Antibody variants against an HTH arsR-type domain-containing protein

The target is an HTH arsR-type domain-containing protein: MDAQQRNQLAALFHALADPTRLQILEHLKIGEHKVKDLTEHLGLAQSTVSAHLACLRDSELVSVRTQGRASMYSLNDSPQLEQVLSKAGELSRPGITAHHWNEQHPHAEAEK

The starting antibody Fv, numbered sequentially along each chain: VH: QVQLQQSGPRLVRPSQTLSLTCAISGDSITNDRAIWSWIRQSPSRGLEWLGRTFGYYWVSNDYAVSVKSRITVNPDTSRNQFTLQLNSVTPEDTALYYCARSERPSPSSKDRKFYWGQGTLVTVSS VL: QSALTQPASVSGSPGQSITISCTGTSSDIGDYDYVSWYQQHPDKAPKVLLYEVSKRPSGVSSRFSGSKSGNTASLTISGLQAEDQADYHCSSGPYGFALVFGGGTKLTVL

The predicted pose of the binder on its target:
Amino acid sequence: MDAQQRNQLAALFHALADPTRLQILEHLKIGEHKVKDLTEHLGLAQSTVSAHLACLRDSELVSVRTQGRASMYSLNDSPQLEQVLSKAGELSRPGITAHHWNEQHPHAEAEK
Amino acid sequence: QVQLQQSGPRLVRPSQTLSLTCAISGDSITNDRAIWSWIRQSPSRGLEWLGRTFGYYWVSNDYAVSVKSRITVNPDTSRNQFTLQLNSVTPEDTALYYCARSERPSPSSKDRKFYWGQGTLVTVSS
Amino acid sequence: QSALTQPASVSGSPGQSITISCTGTSSDIGDYDYVSWYQQHPDKAPKVLLYEVSKRPSGVSSRFSGSKSGNTASLTISGLQAEDQADYHCSSGPYGFALVFGGGTKLTVL
């Protein structure tokens, strides 16, 4: 991996390294959203959500289009993004023995 | 052909936990396109969406505000099923409970099917 | 809680066309194409008739059609038949996110 590839990969991980940005990606996985609807669903100020969307857009993880007066954001969905997030989730689980692996749900709170 | 088979108790006492299971055949709970939901129906409230899960890791569950403090929906990939747990039930939770499968929007999808379980009438009373 | 408004009942005679309305907000209906329609006969689970405003799943009669204007979606049943007597529900919202239902409409076929 050369220096340019290392920098590009680091920028991608930086874009993903925020709980709010991950939450935005979760919403956009379901379908496109107006910024207003995202702010309402997340309970955050519009300026905060817009800054996160700009970060995600600069990393090409989301796209924006105009519909009337609204900005509509959508996920640049890909098999690669799905695999990265799914495998990162598996990697991030606490040190659980192999016999508990299949009982570890995607939602840590589901186990208690 | 997707089929959803519900099971669980039909009578639950107040303050207890209502638990229902939805077994999936003809599809996998980890299907990337699929959304797995619980919906209930009562004469006074009509159809009421309760919550949903994806059967895969990184997308969080979502729940209706009215039940968010009491509800859990759990996928079980090993049994190809998902469950509803509703804590601290009252008689107002008496309803016909359905599980359902829906599908995410896709530009390439031309046939987006909804599948409903057979329904389980749950009565909450002493 | 019903967030979408439907008429409580409608009626029609065999062979006629009827329309059932479903009204919400711009966030529920006007700005998105997530409206679905369901038919429910007594003691049966709902069956999807339409999704994404006007799309019909395989096996659903072309007598069922849907449209949207502003914040109101409409289900039209043409060539009304006795077996169309049922409850009809609308819903909206991105799949798996805060799905909302209308209050339901009872269709009587005279």

All structures and binding effects here are computed, not measured.

What happens when VL Ser26 goes to Thr and VL Tyr32 to Glu? The pair is expected to reduce affinity. Ser26 only grazes target Lys34, but Tyr32 rests against target His33, Lys34, Asp37 and Met72, hydrogen bonding to Asp37 and the Lys34 backbone. The variant cannot be placed reliably, though trading that ring for a negative charge near Asp37 is a plausible cause.

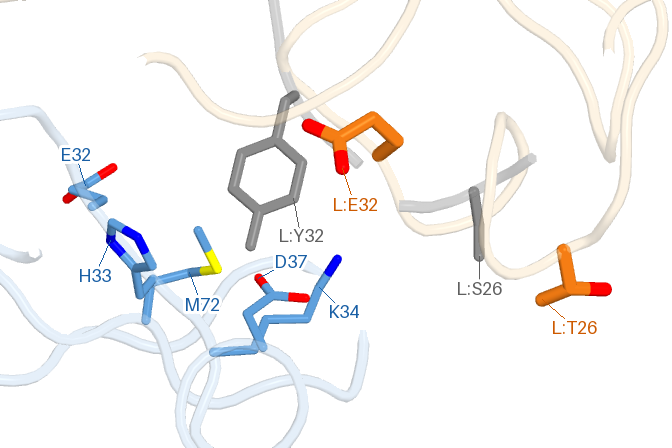
VL Tyr32 to Glu and Ser26 to Thr, with old side chains gray, new ones orange, and target residues including Lys34 and Asp37 blue. Dashes in these pictures mark polar contacts in a single prediction; the text counts only contacts that most of the models share.

What about VH Tyr57 to Gly, VH Val59 to Ala and VL Asp31 to Asn? This design is expected to reduce affinity sharply. Its geometry is uncertain, but Gly removes a ring lying against target Gly89 and Arg93, and neutral Asn cannot keep Asp31's salt bridge to target Lys34. Val59, which merely brushes target Glu26 and Lys29, has less to lose.

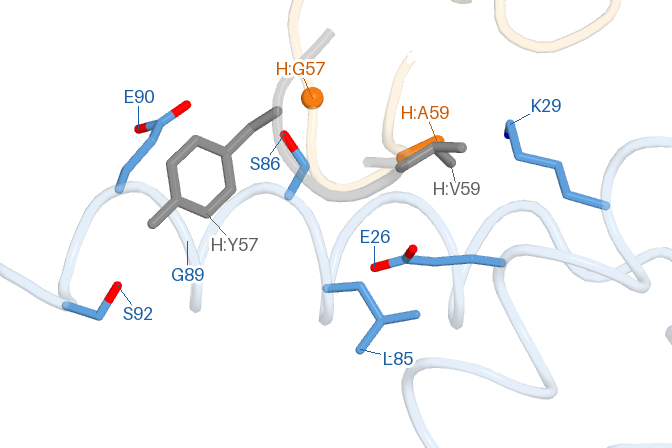
VH Tyr57 to Gly and Val59 to Ala, with target Glu26, Lys29 and Gly89.

How do VH Asp32 to Arg, Val59 to Asn and Asn61 to Leu fare? They are expected to reduce affinity. Asp32 forms a salt bridge with target Lys29 but sits near the target's acidic Asp77 and Glu82. Arg might relieve that repulsion only to repel Lys29, although no dependable structure shows this. Asn61 has no steady target contact, and Val59 little.

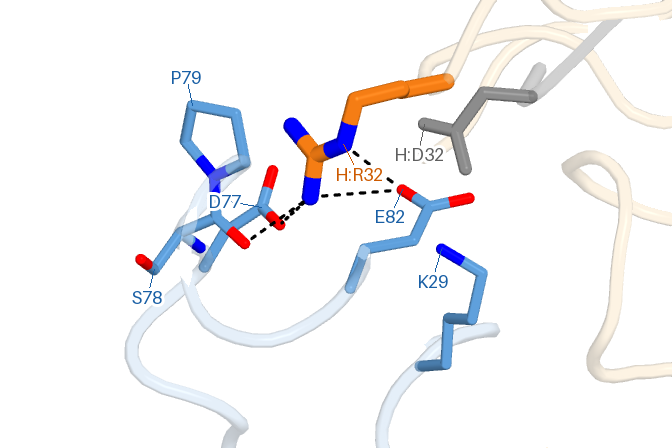
VH Asp32 to Arg, with target Lys29, Asp77 and Glu82.

What follows from VH Tyr56 to Pro with VL Asp31 to Asn? Reduced affinity is expected. Tyr56 leans on target Lys29 and Glu82; Pro lacks its aromatic ring and may bend the loop. The salt bridge to target Lys34 is also given up. With the new arrangement unresolved, either swap could be responsible.

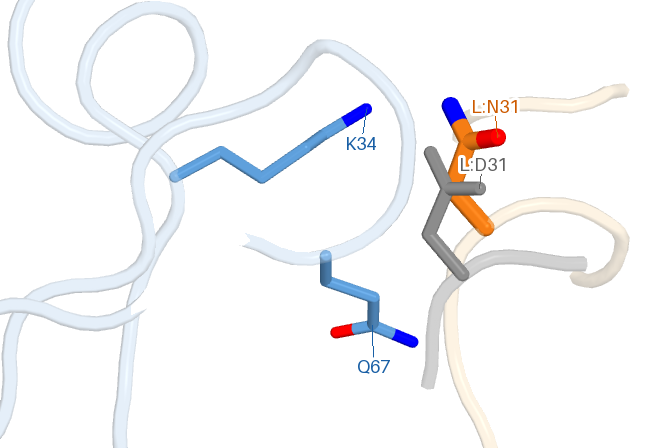
VL Asp31 to Asn, overlaid on the earlier pose, with target Lys34 and Gln67.

What if VH Phe54 goes to Asp, Trp58 to Arg and Asn61 to Pro? The design is expected to reduce affinity greatly. Phe54 covers target Ile30, while Trp58 nestles against target Leu25, Glu26, Lys29 and Leu85 and hydrogen bonds to Glu82. No reliable binding mode emerges, but charged replacements probably suit the leucines and isoleucine poorly.

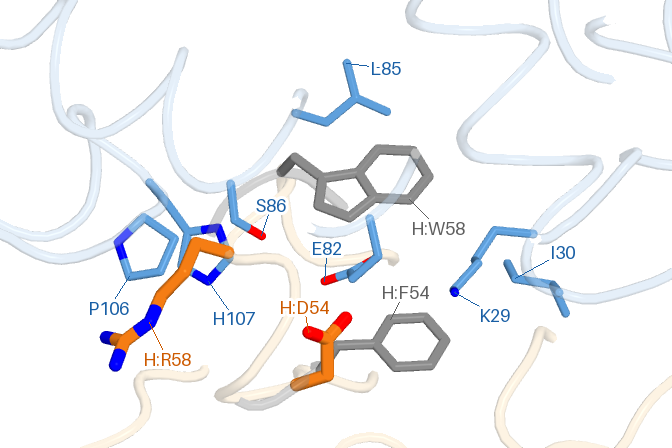
VH Trp58 to Arg and Phe54 to Asp, overlaid on the earlier pose, with target Ile30, Glu82 and Leu85.

How does VH Tyr57 to Gly with Trp58 to Phe compare? It is expected to reduce affinity. Phe stays aromatic but is smaller and has no ring NH to offer target Glu82. Gly also removes the neighbouring ring, and the uncertain model cannot separate these losses.

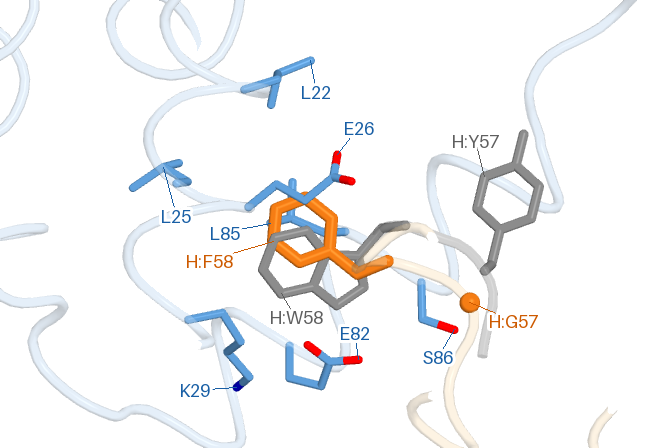
VH Trp58 to Phe and Tyr57 to Gly, with target Leu25, Glu82 and Leu85.

And VH Tyr57 to Phe, Trp58 to Leu and Ser60 to Pro? These swaps are expected to reduce affinity. Ser60 hydrogen bonds to target Glu26 through both backbone and side chain, whereas Pro has neither a backbone NH nor a hydroxyl. Leu lacks Trp58's broad face and hydrogen bond donor. These are chemical inferences, since the new contacts are unclear.

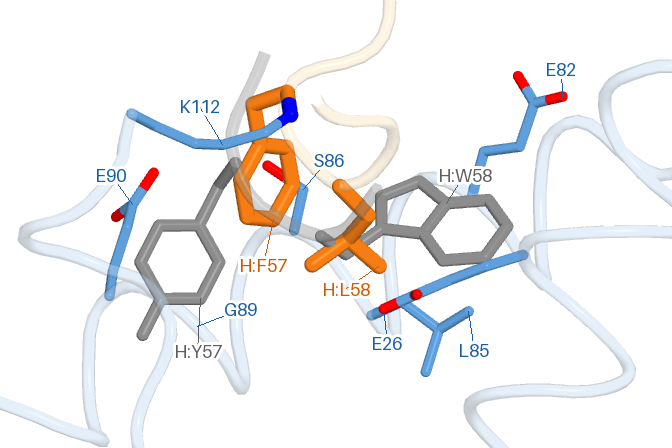
VH Trp58 to Leu and Tyr57 to Phe, with target Glu82, Leu85 and Gly89.

What comes of VH Trp58 to Tyr, VL Tyr32 to Arg and VL Gly96 to Leu? A large reduction in affinity is expected. Two well-embedded rings change at once, and Arg may repel target Lys34. Leu adds bulk where Gly96 skims target Ile30, but the model is too uncertain to show whether it fits.

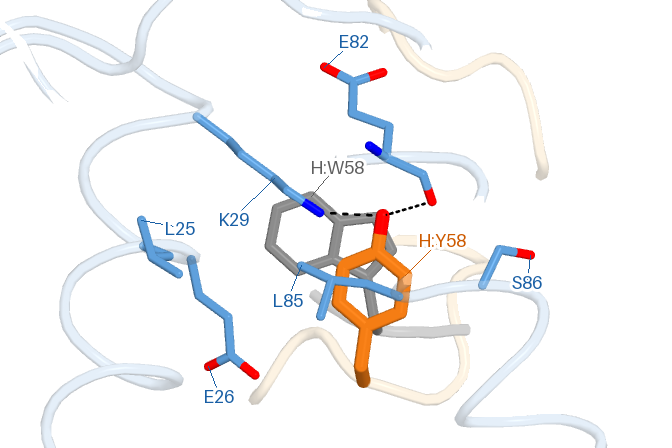
VH Trp58 to Tyr, with target Leu25, Glu82 and Leu85.

Where do VH Tyr57 to Trp, Trp58 to Asp and Arg104 to Lys leave the design? They are expected to reduce affinity substantially. Arg104 lies along target Lys29, hydrogen bonds to its backbone and forms a salt bridge with target Asp77. Lys keeps the charge with less reach. The variant's placement is doubtful, but Asp58 would also put an acid near target Glu82.

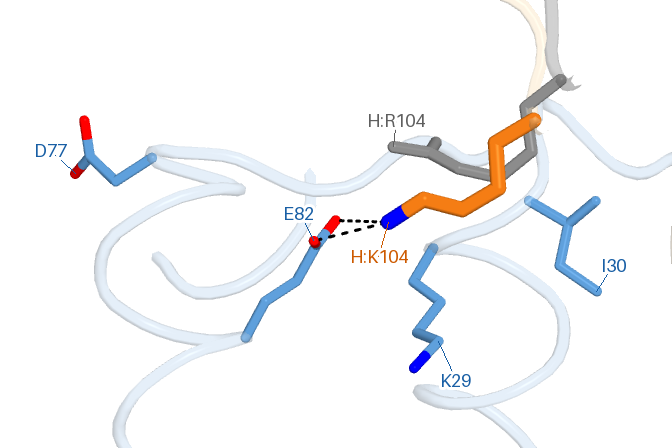
VH Arg104 to Lys, with target Lys29 and Asp77.

What is the effect of VH Asp32 to Glu, Trp58 to Asp and Ser60 to Arg? Affinity is expected to fall steeply, leaving the starting design as the current lead. Without a trustworthy structure, likely costs are losing Trp58's packing and Ser60's hydroxyl bond to target Glu26. Glu32 meanwhile retains a negative charge near the target's acids.

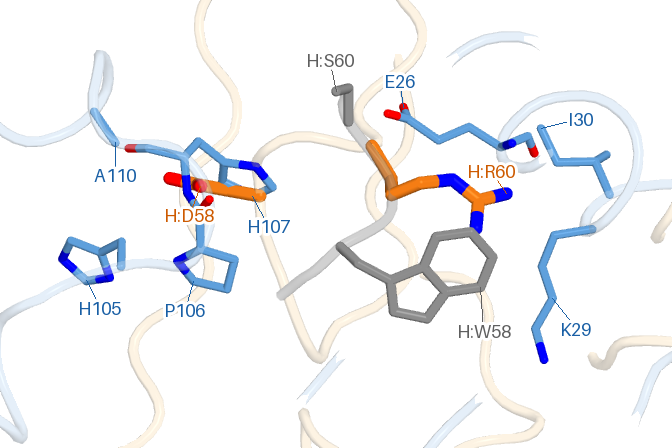
VH Trp58 to Asp and Ser60 to Arg, overlaid on the earlier pose, with target Glu26, Lys29 and Ile30.

How about VH Asp32 to Tyr with Tyr57 to Asn? The pair is expected to enhance affinity, and both swaps enter the current lead. VH Tyr32 gives up the salt bridge but hydrogen bonds to target Lys29 through its own backbone. It also bonds to target Asp77 and rests against Asp77, Pro79 and Glu82, suggesting that a neutral ring suits this acidic patch.

Nearby, VH Arg33 gains a salt bridge to target Asp77, and VH Phe54 reaches target Lys29. Asn57 exchanges the old ring's packing for a faint touch on target Ser86. Neither swap is tested alone.

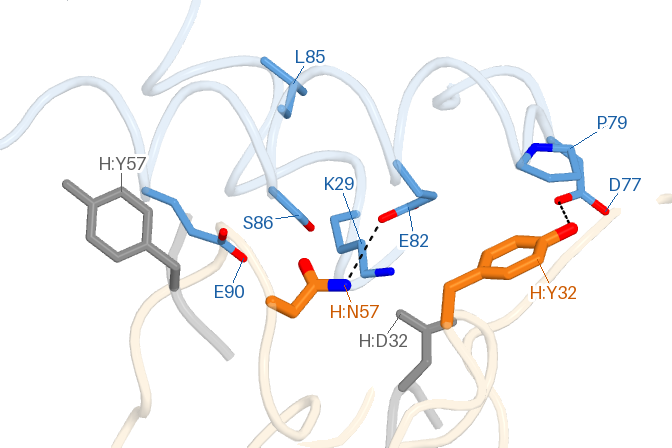
VH Asp32 to Tyr and Tyr57 to Asn, with target Lys29, Asp77, Pro79, Glu82 and Ser86.

What do VH Tyr56 to Leu, VH Ser60 to His and VL Gly96 to Pro bring? They are expected to enhance affinity greatly, and all three join the current lead. His60 preserves Ser's hydrogen bonding to target Glu26 and adds packing against it. Where Gly96 skimmed target Ile30, the Pro96 backbone hydrogen bonds to target His41, perhaps helped by a stiffer loop.

Position 56 is marginal here: Tyr grazed target Ser86, and Leu grazes target Lys29 and Glu82. VH Asn57 now settles against Ser86 and bonds to its backbone. The credit belongs to the combination.

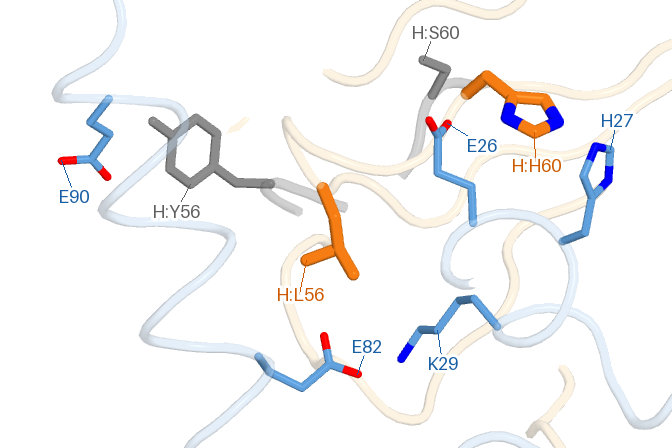
VH Ser60 to His and Tyr56 to Leu, with target Glu26, Lys29 and Glu82.

What if VH Trp58 goes to Tyr, VL Tyr95 to His and VL Pro96 to Tyr? This is expected to reduce affinity sharply. Tyr58 still bonds to target Glu82 and meets Leu85 and Ser86, but loses Trp's packing against Leu25, Glu26, Lys29 and Glu82. Tyr96 forfeits the bond to target His41, while His95, at a previously disengaged position, only brushes target His33. VH Asn57 and Arg104 also lose their bonds to the target backbone at Ser86 and Leu75, so the damage appears widespread.

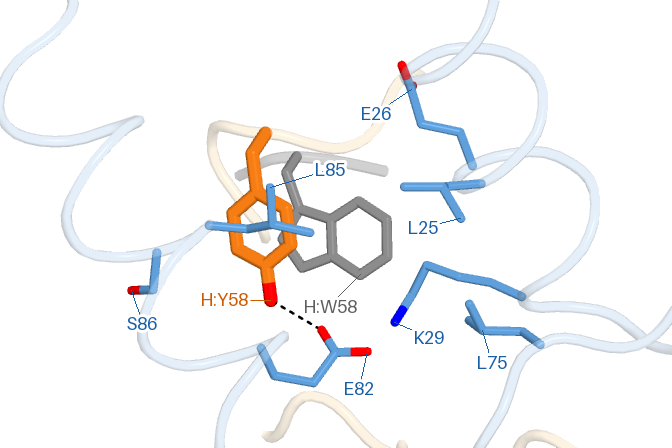
VH Trp58 to Tyr, with target Leu25, Glu26, Lys29, Glu82 and Leu85.

How does the current lead respond to VH Trp58 to Phe with VL Asp31 to Asn? Greatly reduced affinity is expected. Of Trp's target partners, Phe keeps only Leu85. Asn31 stays against target Lys34 but loses the salt bridge and its backbone bond to target Gln67. VH Asn57 and Arg104 again lose their bonds. New contacts, from VH Val59 to target Glu26 and from VH Ser106 and Ser108 to target Asp77, apparently cannot compensate.

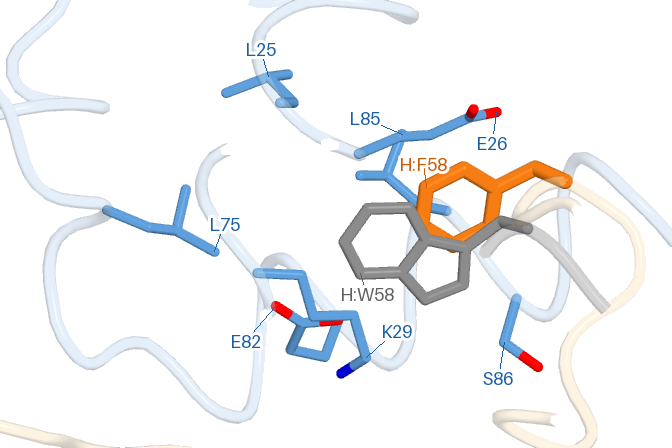
VH Trp58 to Phe, with target Leu25, Glu82, Leu85 and Ser86.

What results from VH Ser106 to Lys with VL Tyr95 to Trp? Affinity is expected to stay about the same, and neither swap is kept. Neither Ser106 nor Lys106 engages the target steadily, and position 95 goes from no steady contact to grazing target Ile30. VH Arg104 gains packing against target Asp77 without evident benefit.

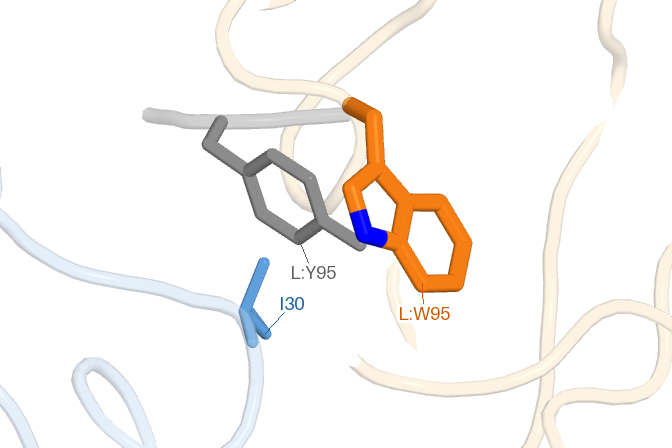
VL Tyr95 to Trp, with the old binder overlaid on the new pose, and target Ile30.

The best design overall carries VH Asp32 to Tyr, Tyr56 to Leu, Tyr57 to Asn and Ser60 to His, plus VL Gly96 to Pro. Together these are expected to enhance affinity greatly over the start, with moderate confidence in the modelled interface.

Its sequence: VH: QVQLQQSGPRLVRPSQTLSLTCAISGDSITNYRAIWSWIRQSPSRGLEWLGRTFGLNWVHNDYAVSVKSRITVNPDTSRNQFTLQLNSVTPEDTALYYCARSERPSPSSKDRKFYWGQGTLVTVSS VL: QSALTQPASVSGSPGQSITISCTGTSSDIGDYDYVSWYQQHPDKAPKVLLYEVSKRPSGVSSRFSGSKSGNTASLTISGLQAEDQADYHCSSGPYPFALVFGGGTKLTVL

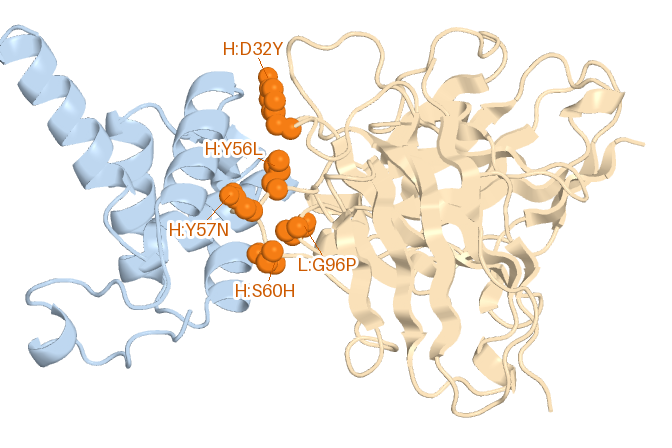
The final complex, with the target pale blue, the binder pale orange and side chains that differ from the start as orange spheres.

For this target, the predictions favor Trp at VH 58, spanning target Leu25 and Leu85 while donating a hydrogen bond to Glu82. Every design replacing it fares worse, though always alongside other swaps. They also favor, in combination, a neutral ring at VH 32 and Arg at VH 33 by the target's Asp77 and Glu82, Asn at VH 57 by target Ser86, His at VH 60 on target Glu26, and Pro at VL 96 by target His41.

The favored interface retains VH Phe54 over target Ile30, VH Arg104 along target Lys29, and the acidic VL Asp31 and aromatic VL Tyr32 around target Lys34. The predictions argue against shrinking VH Trp58, replacing these packed rings with charged side chains, or neutralizing VL Asp31.